Reading a nanobody interface with GvpO

The target is the gas vesicle synthesis protein GvpO from Haloquadratum walsbyi: MSEENKHEGETETVADTETVEPIGIIEAQECAKTAAEELFDHDFKSVIKAETNDNNEWRAVIELVERRAVPDTQDIIGRYELNLTTTGNVAGYELLERYQRGDMKEEI

The starting nanobody is: QVQLQESGGGLVQPGGSLRLSCAASGSTISGYPVGWYRQPPGKQREWVATINSKGKLFYADSVKGRFAISRDNAKNTVYLQMNDLKPEDTAVYYCNALSPLDNSWGQGTQVTVSS

Modelled complex:
């Protein structure tokens, strides 16, 4: 075999080992909003938190208006965790809680 | 209140295929996102695929090109077609439906990919 890696590269296709550039916090928030709007049929309200883990994957906590009421202090807000890849693609999601808009919420 | 029941799991050799079903009762799920998750042995549950209320499909990178999610509204059922199965796909598979009043999970179906 002689490990034909000695073909001196001219015909060698560049190995697809490129480092995918991690997105920053602004793009992560935009990706989270887009993902939420595509995944769920609810009005996007806000991104509450966005942070990376040790692998540069994003965790966003977002809020959606899931049911409108009268008065709007009785609107139902859904709080979701969205997980995004280093490039902002959906990697997962989970409903964390639902609450009425008028209720006081604990910080996360 | 929606009740979900997964089926279609089993033992399969690497490279094989299985089709999972998530049958809903108690209410229709056609208007809500339905997702498949899996929990590999000794690991946390991870997202696999989702079909949203409008029929748009979303896949985790690890399964793109191999798995296909679909919905049959007449049967109130969501499917996960799994092709080219790998040992890493071994897990309990769960479906989840996010209705406005409920966050429903099924009981799970075991998929084992082993030579």
């Amino acid at each position: 075999m002689s490990e034909e890696n000695k073909h001196e590269g001219e015909t060698e296709t560049v190995a697809d080992t490129e480092t995918v550039e991690p997105i920053g916090i602004i793009e992560a928030q935009e990706c989270a909003k887009t993902a939420a709007e595509e995944l769920f049929d609810h009005d996007f309200k806000s991104v509450i938190k966005a942070e990376t883990n040790d692998n540069n994957e994003w965790r966003a906590v977002i809020e959606l208006v899931e049911r409108r009421a009268v008065p709007d202090t009785q609107d139902i807000i859904g709080r979701y965790e969205l997980n995004l890849t280093t490039t902002g693609n959906v990697a997962g999601y989970e409903l964390l809680e639902r609450y009425q808009r008028g209720d006081m919420k604990e910080e996360i | 209140q929606v009740q979900l029941q997964e089926s279609g799991g089993g033992l399969v050799q690497p490279g094989g295929s299985l089709r999972l079903s998530c049958a809903a009762s108690g209410s229709t799920i056609s208007g809500y996102p339905v997702g498949w998750y899996r929990q590999p042995p000794g690991k946390q549950r991870e997202w696999v695929a989702t079909i949203n209320s409008k029929g748009k499909l979303f896949y985790a990178d690890s399964v793109k090109g191999r798995f296909a999610i679909s919905r049959d509204n007449a049967k109130n059922t969501v499917y996960l077609q799994m092709n080219d199965l790998k040992p890493e796909d071994t897990a309990v598979y769960y479906c989840n439906a996010l209705s406005p009043l409920d966050n429903s999970w099924g009981q799970g179906t075991q998929v084992t990919v082993s030579s």

The site runs from the target's helical Glu37, Glu38 and Leu39 through a loop bearing Phe40, Asp41 and His42 to strands carrying Arg67, Tyr93, Leu95 and Arg98. The binder's framework Trp47 lies along target residues 90 to 93, and its Tyr37 hydrogen-bonds to the backbone of target Tyr93. Numbering is sequential along each chain, not by an antibody scheme.

None of these binders has been made or assayed; all structures and outcomes are predictions. Each candidate is compared with the parent sequence, the best design up to that point.

What follows from Asn52→Tyr + Phe58→Arg + Pro100→Trp? In CDR2, Asn52 bonds to the backbone of target Glu38 and meets Leu39, while Phe58 covers both; CDR3's Pro100 grazes target Arg67 and Arg98. The set is predicted to be very damaging. No reliable complex emerges, perhaps because of added bulk and charge.

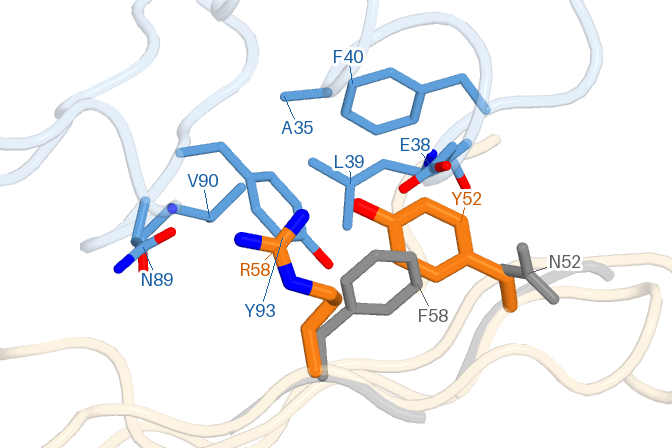
Asn52→Tyr + Phe58→Arg overlaid on the parent's pose near target Glu38 and Leu39, with old side chains gray, new ones orange and target residues blue. These views use one predicted model apiece and draw its polar contacts as dashes; some don't hold up in repeat predictions, and the text doesn't count them.

How does Gly35→Phe + Leu101→Glu fare? CDR1's Gly35 just reaches target Tyr93, and CDR3's Leu101 rests against target Arg67. This candidate underperforms badly in silico. Its placement is uncertain, and a ring may not fit where glycine had no side chain.

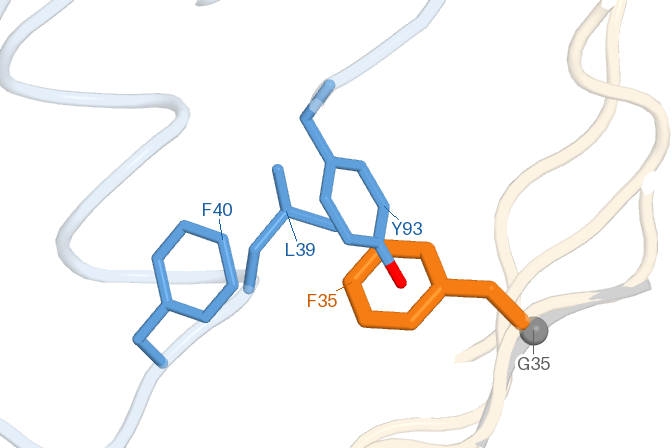
Gly35→Phe overlaid on the parent's pose near target Leu39, Phe40 and Tyr93.

What about Phe58→Ile + Ser99→Asp? Phe58 covers target Glu38 and Leu39, and the backbone of CDR3's Ser99 bonds to target Arg98. The pair is predicted to be damaging. Asp99 keeps the bond, but Ile58 reaches only Leu39, so reduced coverage may contribute.

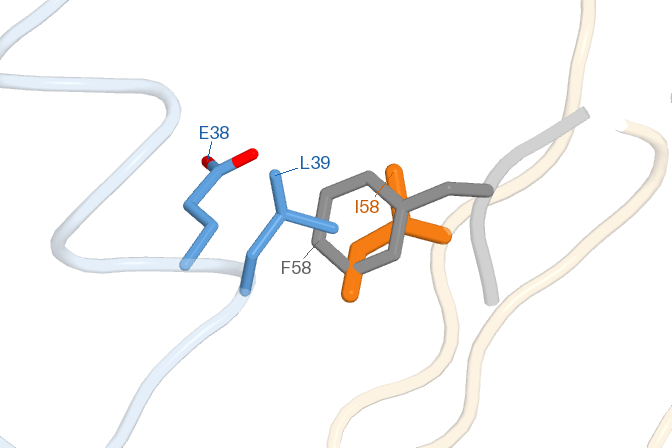
Phe58→Ile beside target Glu38 and Leu39.

What does Asn52→Asp + Ser53→Asn + Leu101→Ala do? Asn52 engages target Glu38 and Leu39, Ser53 brushes target Asp41, and Leu101 leans on target Arg67. In silico it underperforms by a wide margin, with no dependable binding mode. Asp52 may be repelled by the acidic patch, while alanine offers Arg67 little surface.

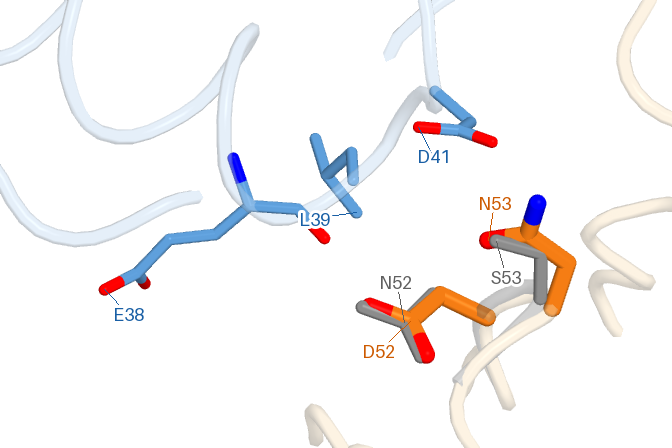
Asn52→Asp + Ser53→Asn overlaid on the parent's pose near target Glu38, Leu39 and Asp41.

How does Pro33→Leu + Lys54→Arg compare? CDR1's Pro33 sits against target Phe40, and CDR2's Lys54 scarcely reaches target Asp41. The pair is predicted to be advantageous and becomes the parent sequence. Leu33 touches both Phe40 and Tyr93. Arg54 forms a salt bridge with Asp41 and bonds to the backbone of target Glu37, Glu38 and Phe40, plausibly because its guanidinium can serve several carbonyls at the helix end. Binder Asn52 also gains a bond to the Leu39 backbone and Pro100 meets target His42, though Thr50 leaves Leu39. Either substitution could account for the gain.

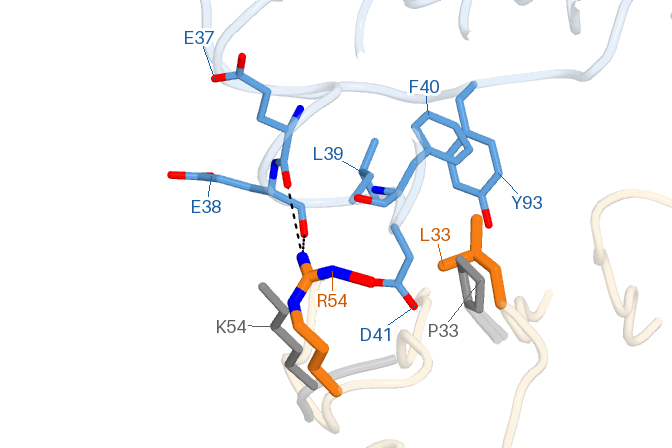
Lys54→Arg + Pro33→Leu with target Glu37, Glu38, Phe40, Asp41 and Tyr93.

What comes of Ser53→Phe + Phe58→Arg + Ser99→Pro? Ser53 now bonds to target Asp41, Phe58 covers target Glu38 and Leu39, and Ser99's backbone bonds to target Arg98. The combination is predicted to be severely damaging, and its binding position is unresolved. Phenylalanine lacks serine's hydroxyl and proline restricts the backbone, but neither effect is isolated.

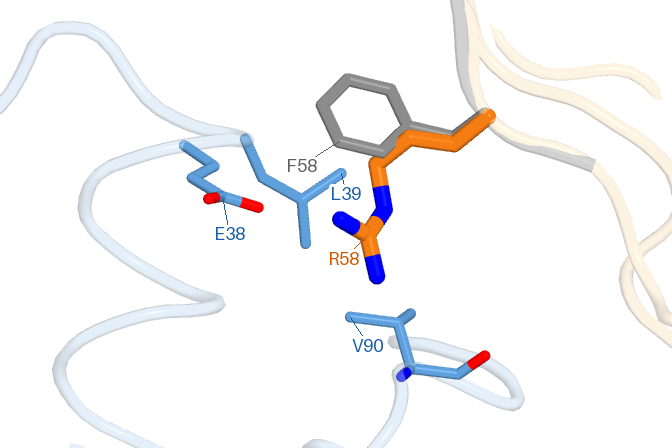
Phe58→Arg overlaid on the parent's pose near target Glu38, Leu39 and Val90.

Where does Thr50→Arg + Phe58→Lys lead? CDR2's Thr50 touches and hydrogen-bonds to target Tyr93, while Phe58 lies over target Glu38 and Leu39. The candidate greatly underperforms in silico and finds no convincing fit. Long charged chains probably suit the nonpolar surface around Leu39 and Tyr93 poorly.

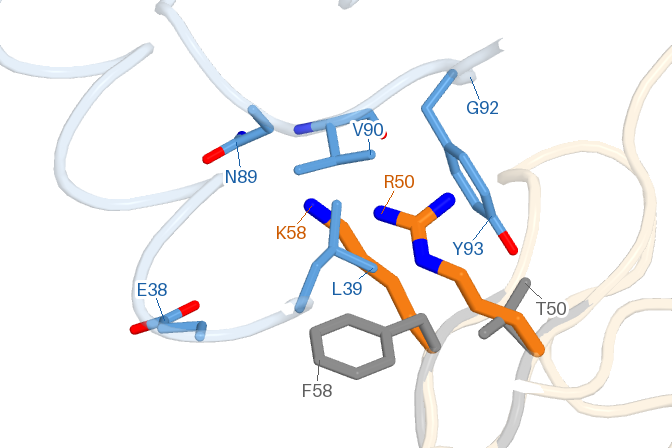
Thr50→Arg + Phe58→Lys overlaid on the parent's pose near target Glu38, Leu39 and Tyr93.

What is the effect of Asn52→Arg + Leu101→Glu? Asn52 bonds to the backbone of target Glu38 and Leu39, and Leu101 contacts target Arg67. The pair underperforms in silico. Arg52 keeps those bonds and forms a salt bridge with target Asp41, Glu101 pairs with Arg67, and binder Arg45 with target Glu94. However, binder Arg54 loses its bonds to target Glu38 and Phe40, and Lys56 its salt bridge with Glu38. The positive side chains may be competing for one patch.

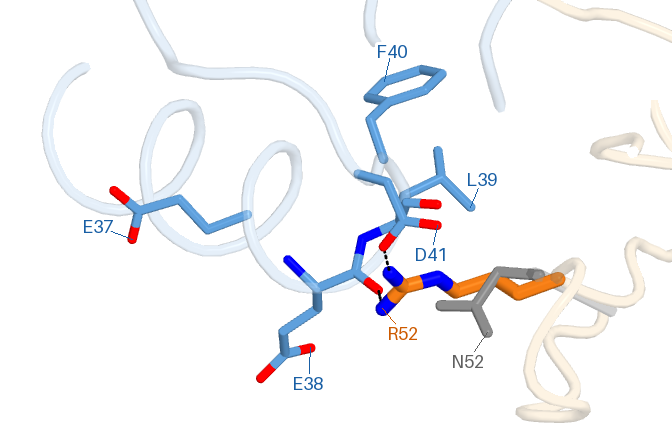
Asn52→Arg with target Glu38, Leu39 and Asp41.

What happens with Arg54→Trp + Leu98→Asn? Arg54 holds target Asp41 and the nearby backbone, and CDR3's Leu98 rests on target Leu95. The change is predicted to be highly damaging. The binder shifts: Trp54 only skims target Asn53, Asn55 and Glu57, while Asn98 meets target Thr85 and bonds to Thr86. Removing a polar and a nonpolar anchor together likely releases the original arrangement.

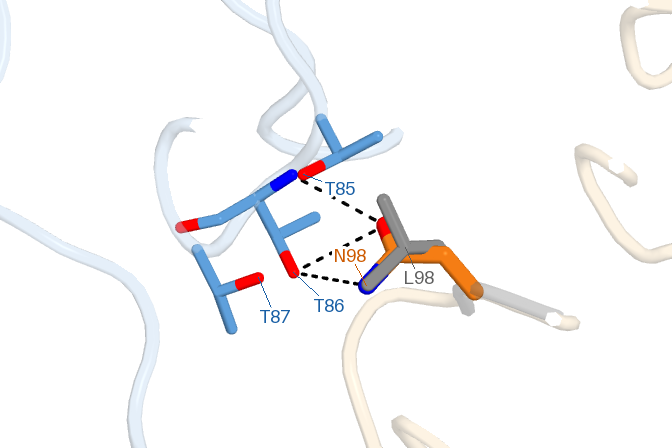
Leu98→Asn near target Thr85, Thr86 and Thr87, with the old binder overlaid on the new pose.

What about Thr28→Ser + Ser53→Thr + Leu101→Tyr? CDR1's Thr28 has no lasting partner, Ser53 bonds to target Asp41, and Leu101 lies against target Arg67. This candidate outperforms the parent sequence in silico and replaces it. Ser28 stays unengaged, Thr53 keeps the bond, and Tyr101 still meets Arg67, where an aromatic face may suit the positive charge. Binder Leu98 gains target Tyr80 and Pro100 gains Arg67, although Asn52's bond to target Leu39 and Asp102's to target Arg98 disappear. The credit cannot be divided.

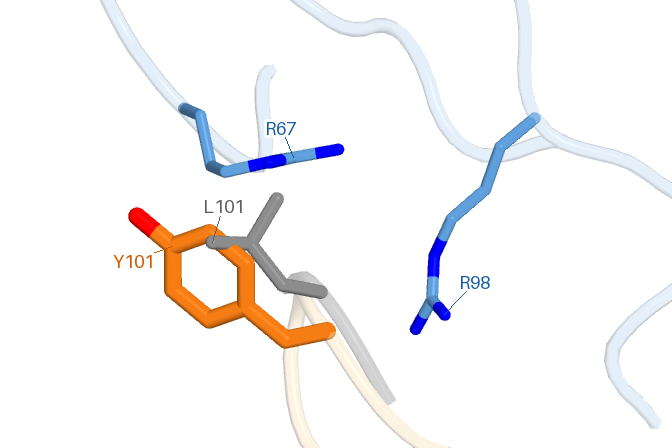
Leu101→Tyr beside target Arg67 and Arg98.

How does Leu33→Tyr + Leu98→Met + Pro100→Asp fare? Leu33 contacts target Phe40 and Tyr93, Leu98 target Tyr80 and Leu95, and Pro100 target His42 and Arg67. It underperforms heavily in silico. Tyr33 bonds to target Asp41 but leaves Tyr93, Met98 trades Leu95 for Phe40, and binder Asn103 also loses Leu95. Asp100 bonds to His42 and target Arg98 but sits near target Glu66. Repulsion and lost nonpolar contact probably outweigh the new bonds.

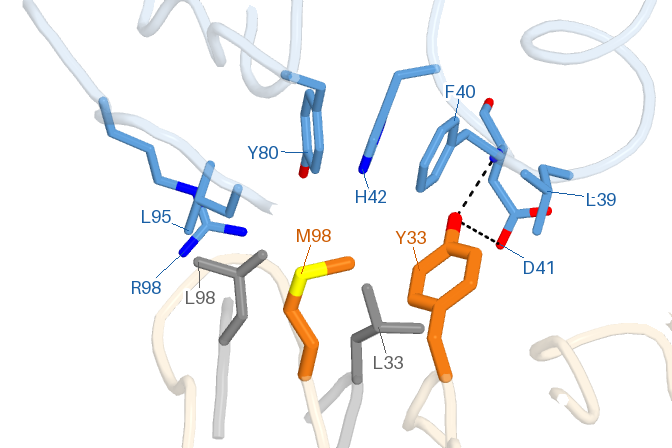
Leu98→Met + Leu33→Tyr with target Phe40, Asp41, Tyr80 and Leu95.

What results from Phe58→His + Ser99→Asn? Phe58 covers target Glu38 and Leu39, and Ser99's backbone bonds to target Arg98. The pair is predicted to be strongly damaging, leaving no trustworthy complex. A smaller, more polar ring may cover Leu39 less well, though Asn99 could share responsibility.

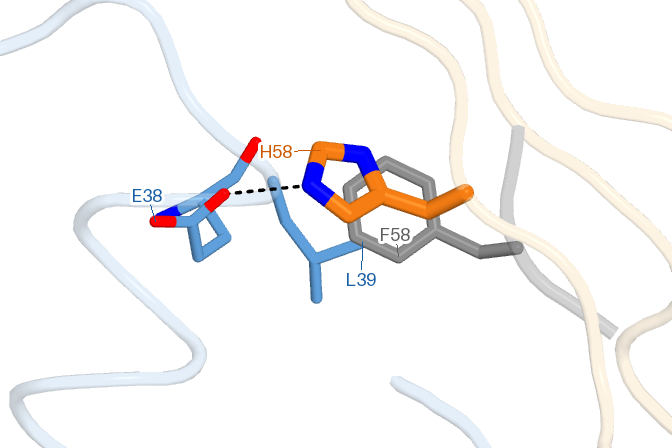
Phe58→His beside target Glu38 and Leu39.

What does Arg54→Asn + Phe58→Leu bring? Arg54 grips target Asp41 and the neighbouring backbone, and Phe58 spans target Glu38 and Leu39. The candidate underperforms in silico. Leu58 keeps both contacts, but Asn54 only grazes Asp41. Binder Thr53 loses Asp41, Lys56 loses Glu38 and Pro100 loses target Arg67, while Thr50 regains Leu39. The shorter, neutral side chain at 54 is the likelier cause.

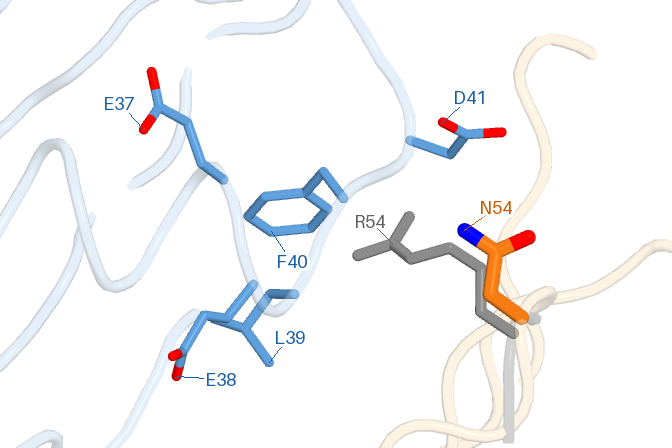
Arg54→Asn with target Glu37, Glu38, Phe40 and Asp41.

How does Gly35→Tyr + Thr50→Tyr + Arg54→Phe compare? Gly35 lies at the edge of target Tyr93, Thr50 bonds to it, and Arg54 pairs with target Asp41. These substitutions are predicted to be very damaging, with no settled placement. The tyrosines may crowd Tyr93, and phenylalanine cannot reproduce arginine's bonds.

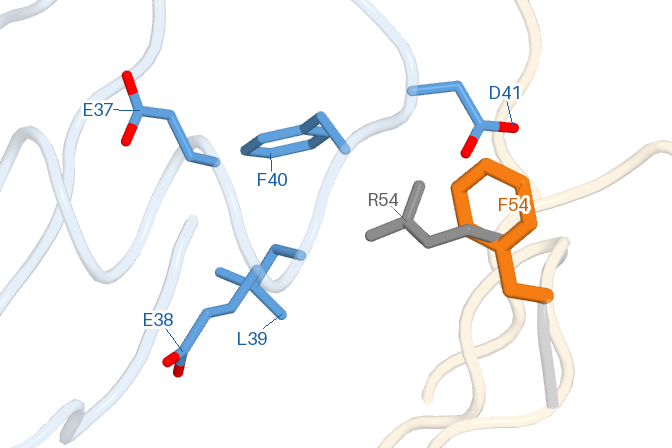
Arg54→Phe overlaid on the parent's pose near target Glu37, Glu38, Phe40 and Asp41.

And Gly35→Tyr + Arg54→Phe + Tyr101→Phe? Gly35 borders target Tyr93, Arg54 holds target Asp41, and Tyr101 meets target Arg67. In silico the candidate underperforms sharply, again without a reliable complex. Retaining Thr50 is not enough, which casts suspicion on the substitutions shared with the previous candidate.

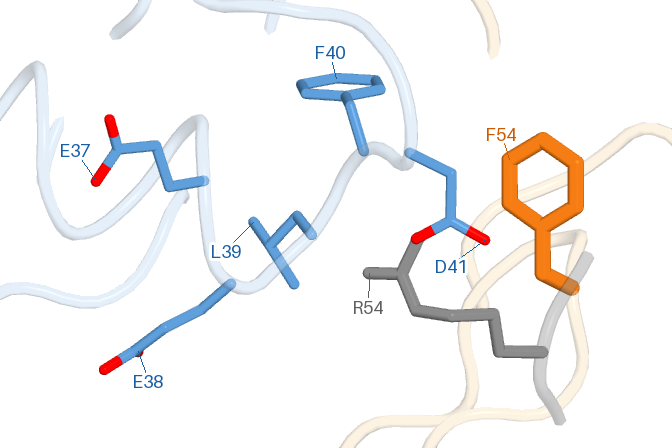
Arg54→Phe with target Glu37, Glu38, Phe40 and Asp41.

What follows from Thr50→Met + Ser99→Gln? Thr50 bonds to target Tyr93, and Ser99's backbone to target Arg98. The pair is predicted to be severely damaging, and its position on the target is unclear. Methionine removes the hydroxyl and adds length, possibly where space is tight.

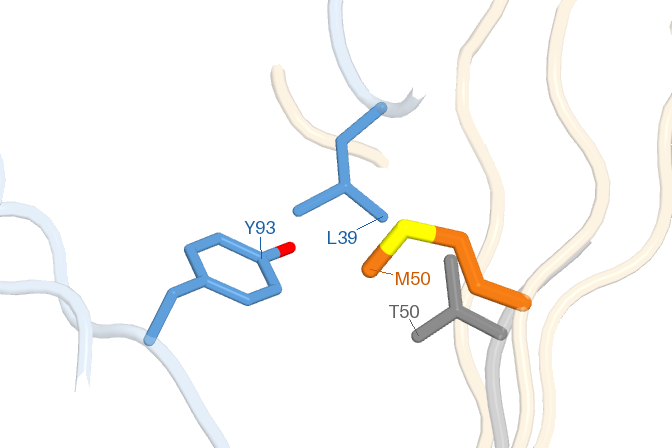
Thr50→Met beside target Leu39 and Tyr93.

The best design carries Thr28→Ser + Pro33→Leu + Ser53→Thr + Lys54→Arg + Leu101→Tyr. It far outperforms the start in silico, with a moderately confident predicted interface: QVQLQESGGGLVQPGGSLRLSCAASGSSISGYLVGWYRQPPGKQREWVATINTRGKLFYADSVKGRFAISRDNAKNTVYLQMNDLKPEDTAVYYCNALSPYDNSWGQGTQVTVSS

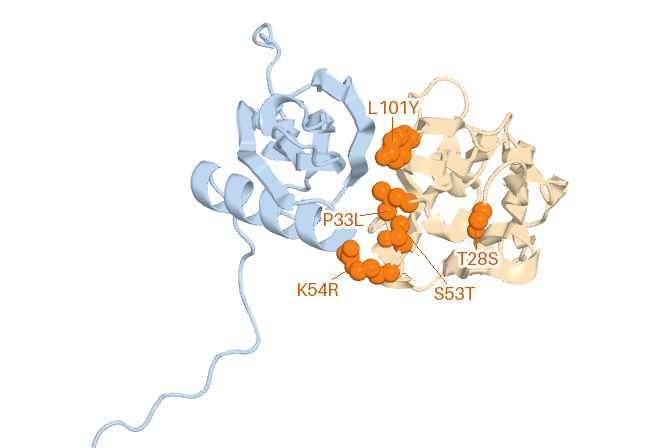
The final complex, with the target pale blue, the binder pale orange and side chains that differ from the start as orange spheres.

Substitutions always came in groups, so preferences at single positions are inferences. At the target's acidic helix end and Asp41, the predictions favor binder Arg54, supported by Asn52, a small hydroxyl side chain at 53 and Lys56. Across target Leu39, Phe40 and Tyr93, they favor nonpolar Leu33 and Phe58, with compact Gly35 and Thr50; framework Tyr37 and Trp47 contribute contacts but are never varied. In CDR3, they favor Leu98 against target Tyr80 and Leu95, Ser99 by target Arg98, and Pro100 and Tyr101 against target Arg67. They argue against bulk at binder positions 35 and 50, polar or charged residues at 58, giving up Arg54, and acidic side chains near the target's own. New hydrogen bonds and salt bridges appear to be a poor trade when existing contacts are displaced.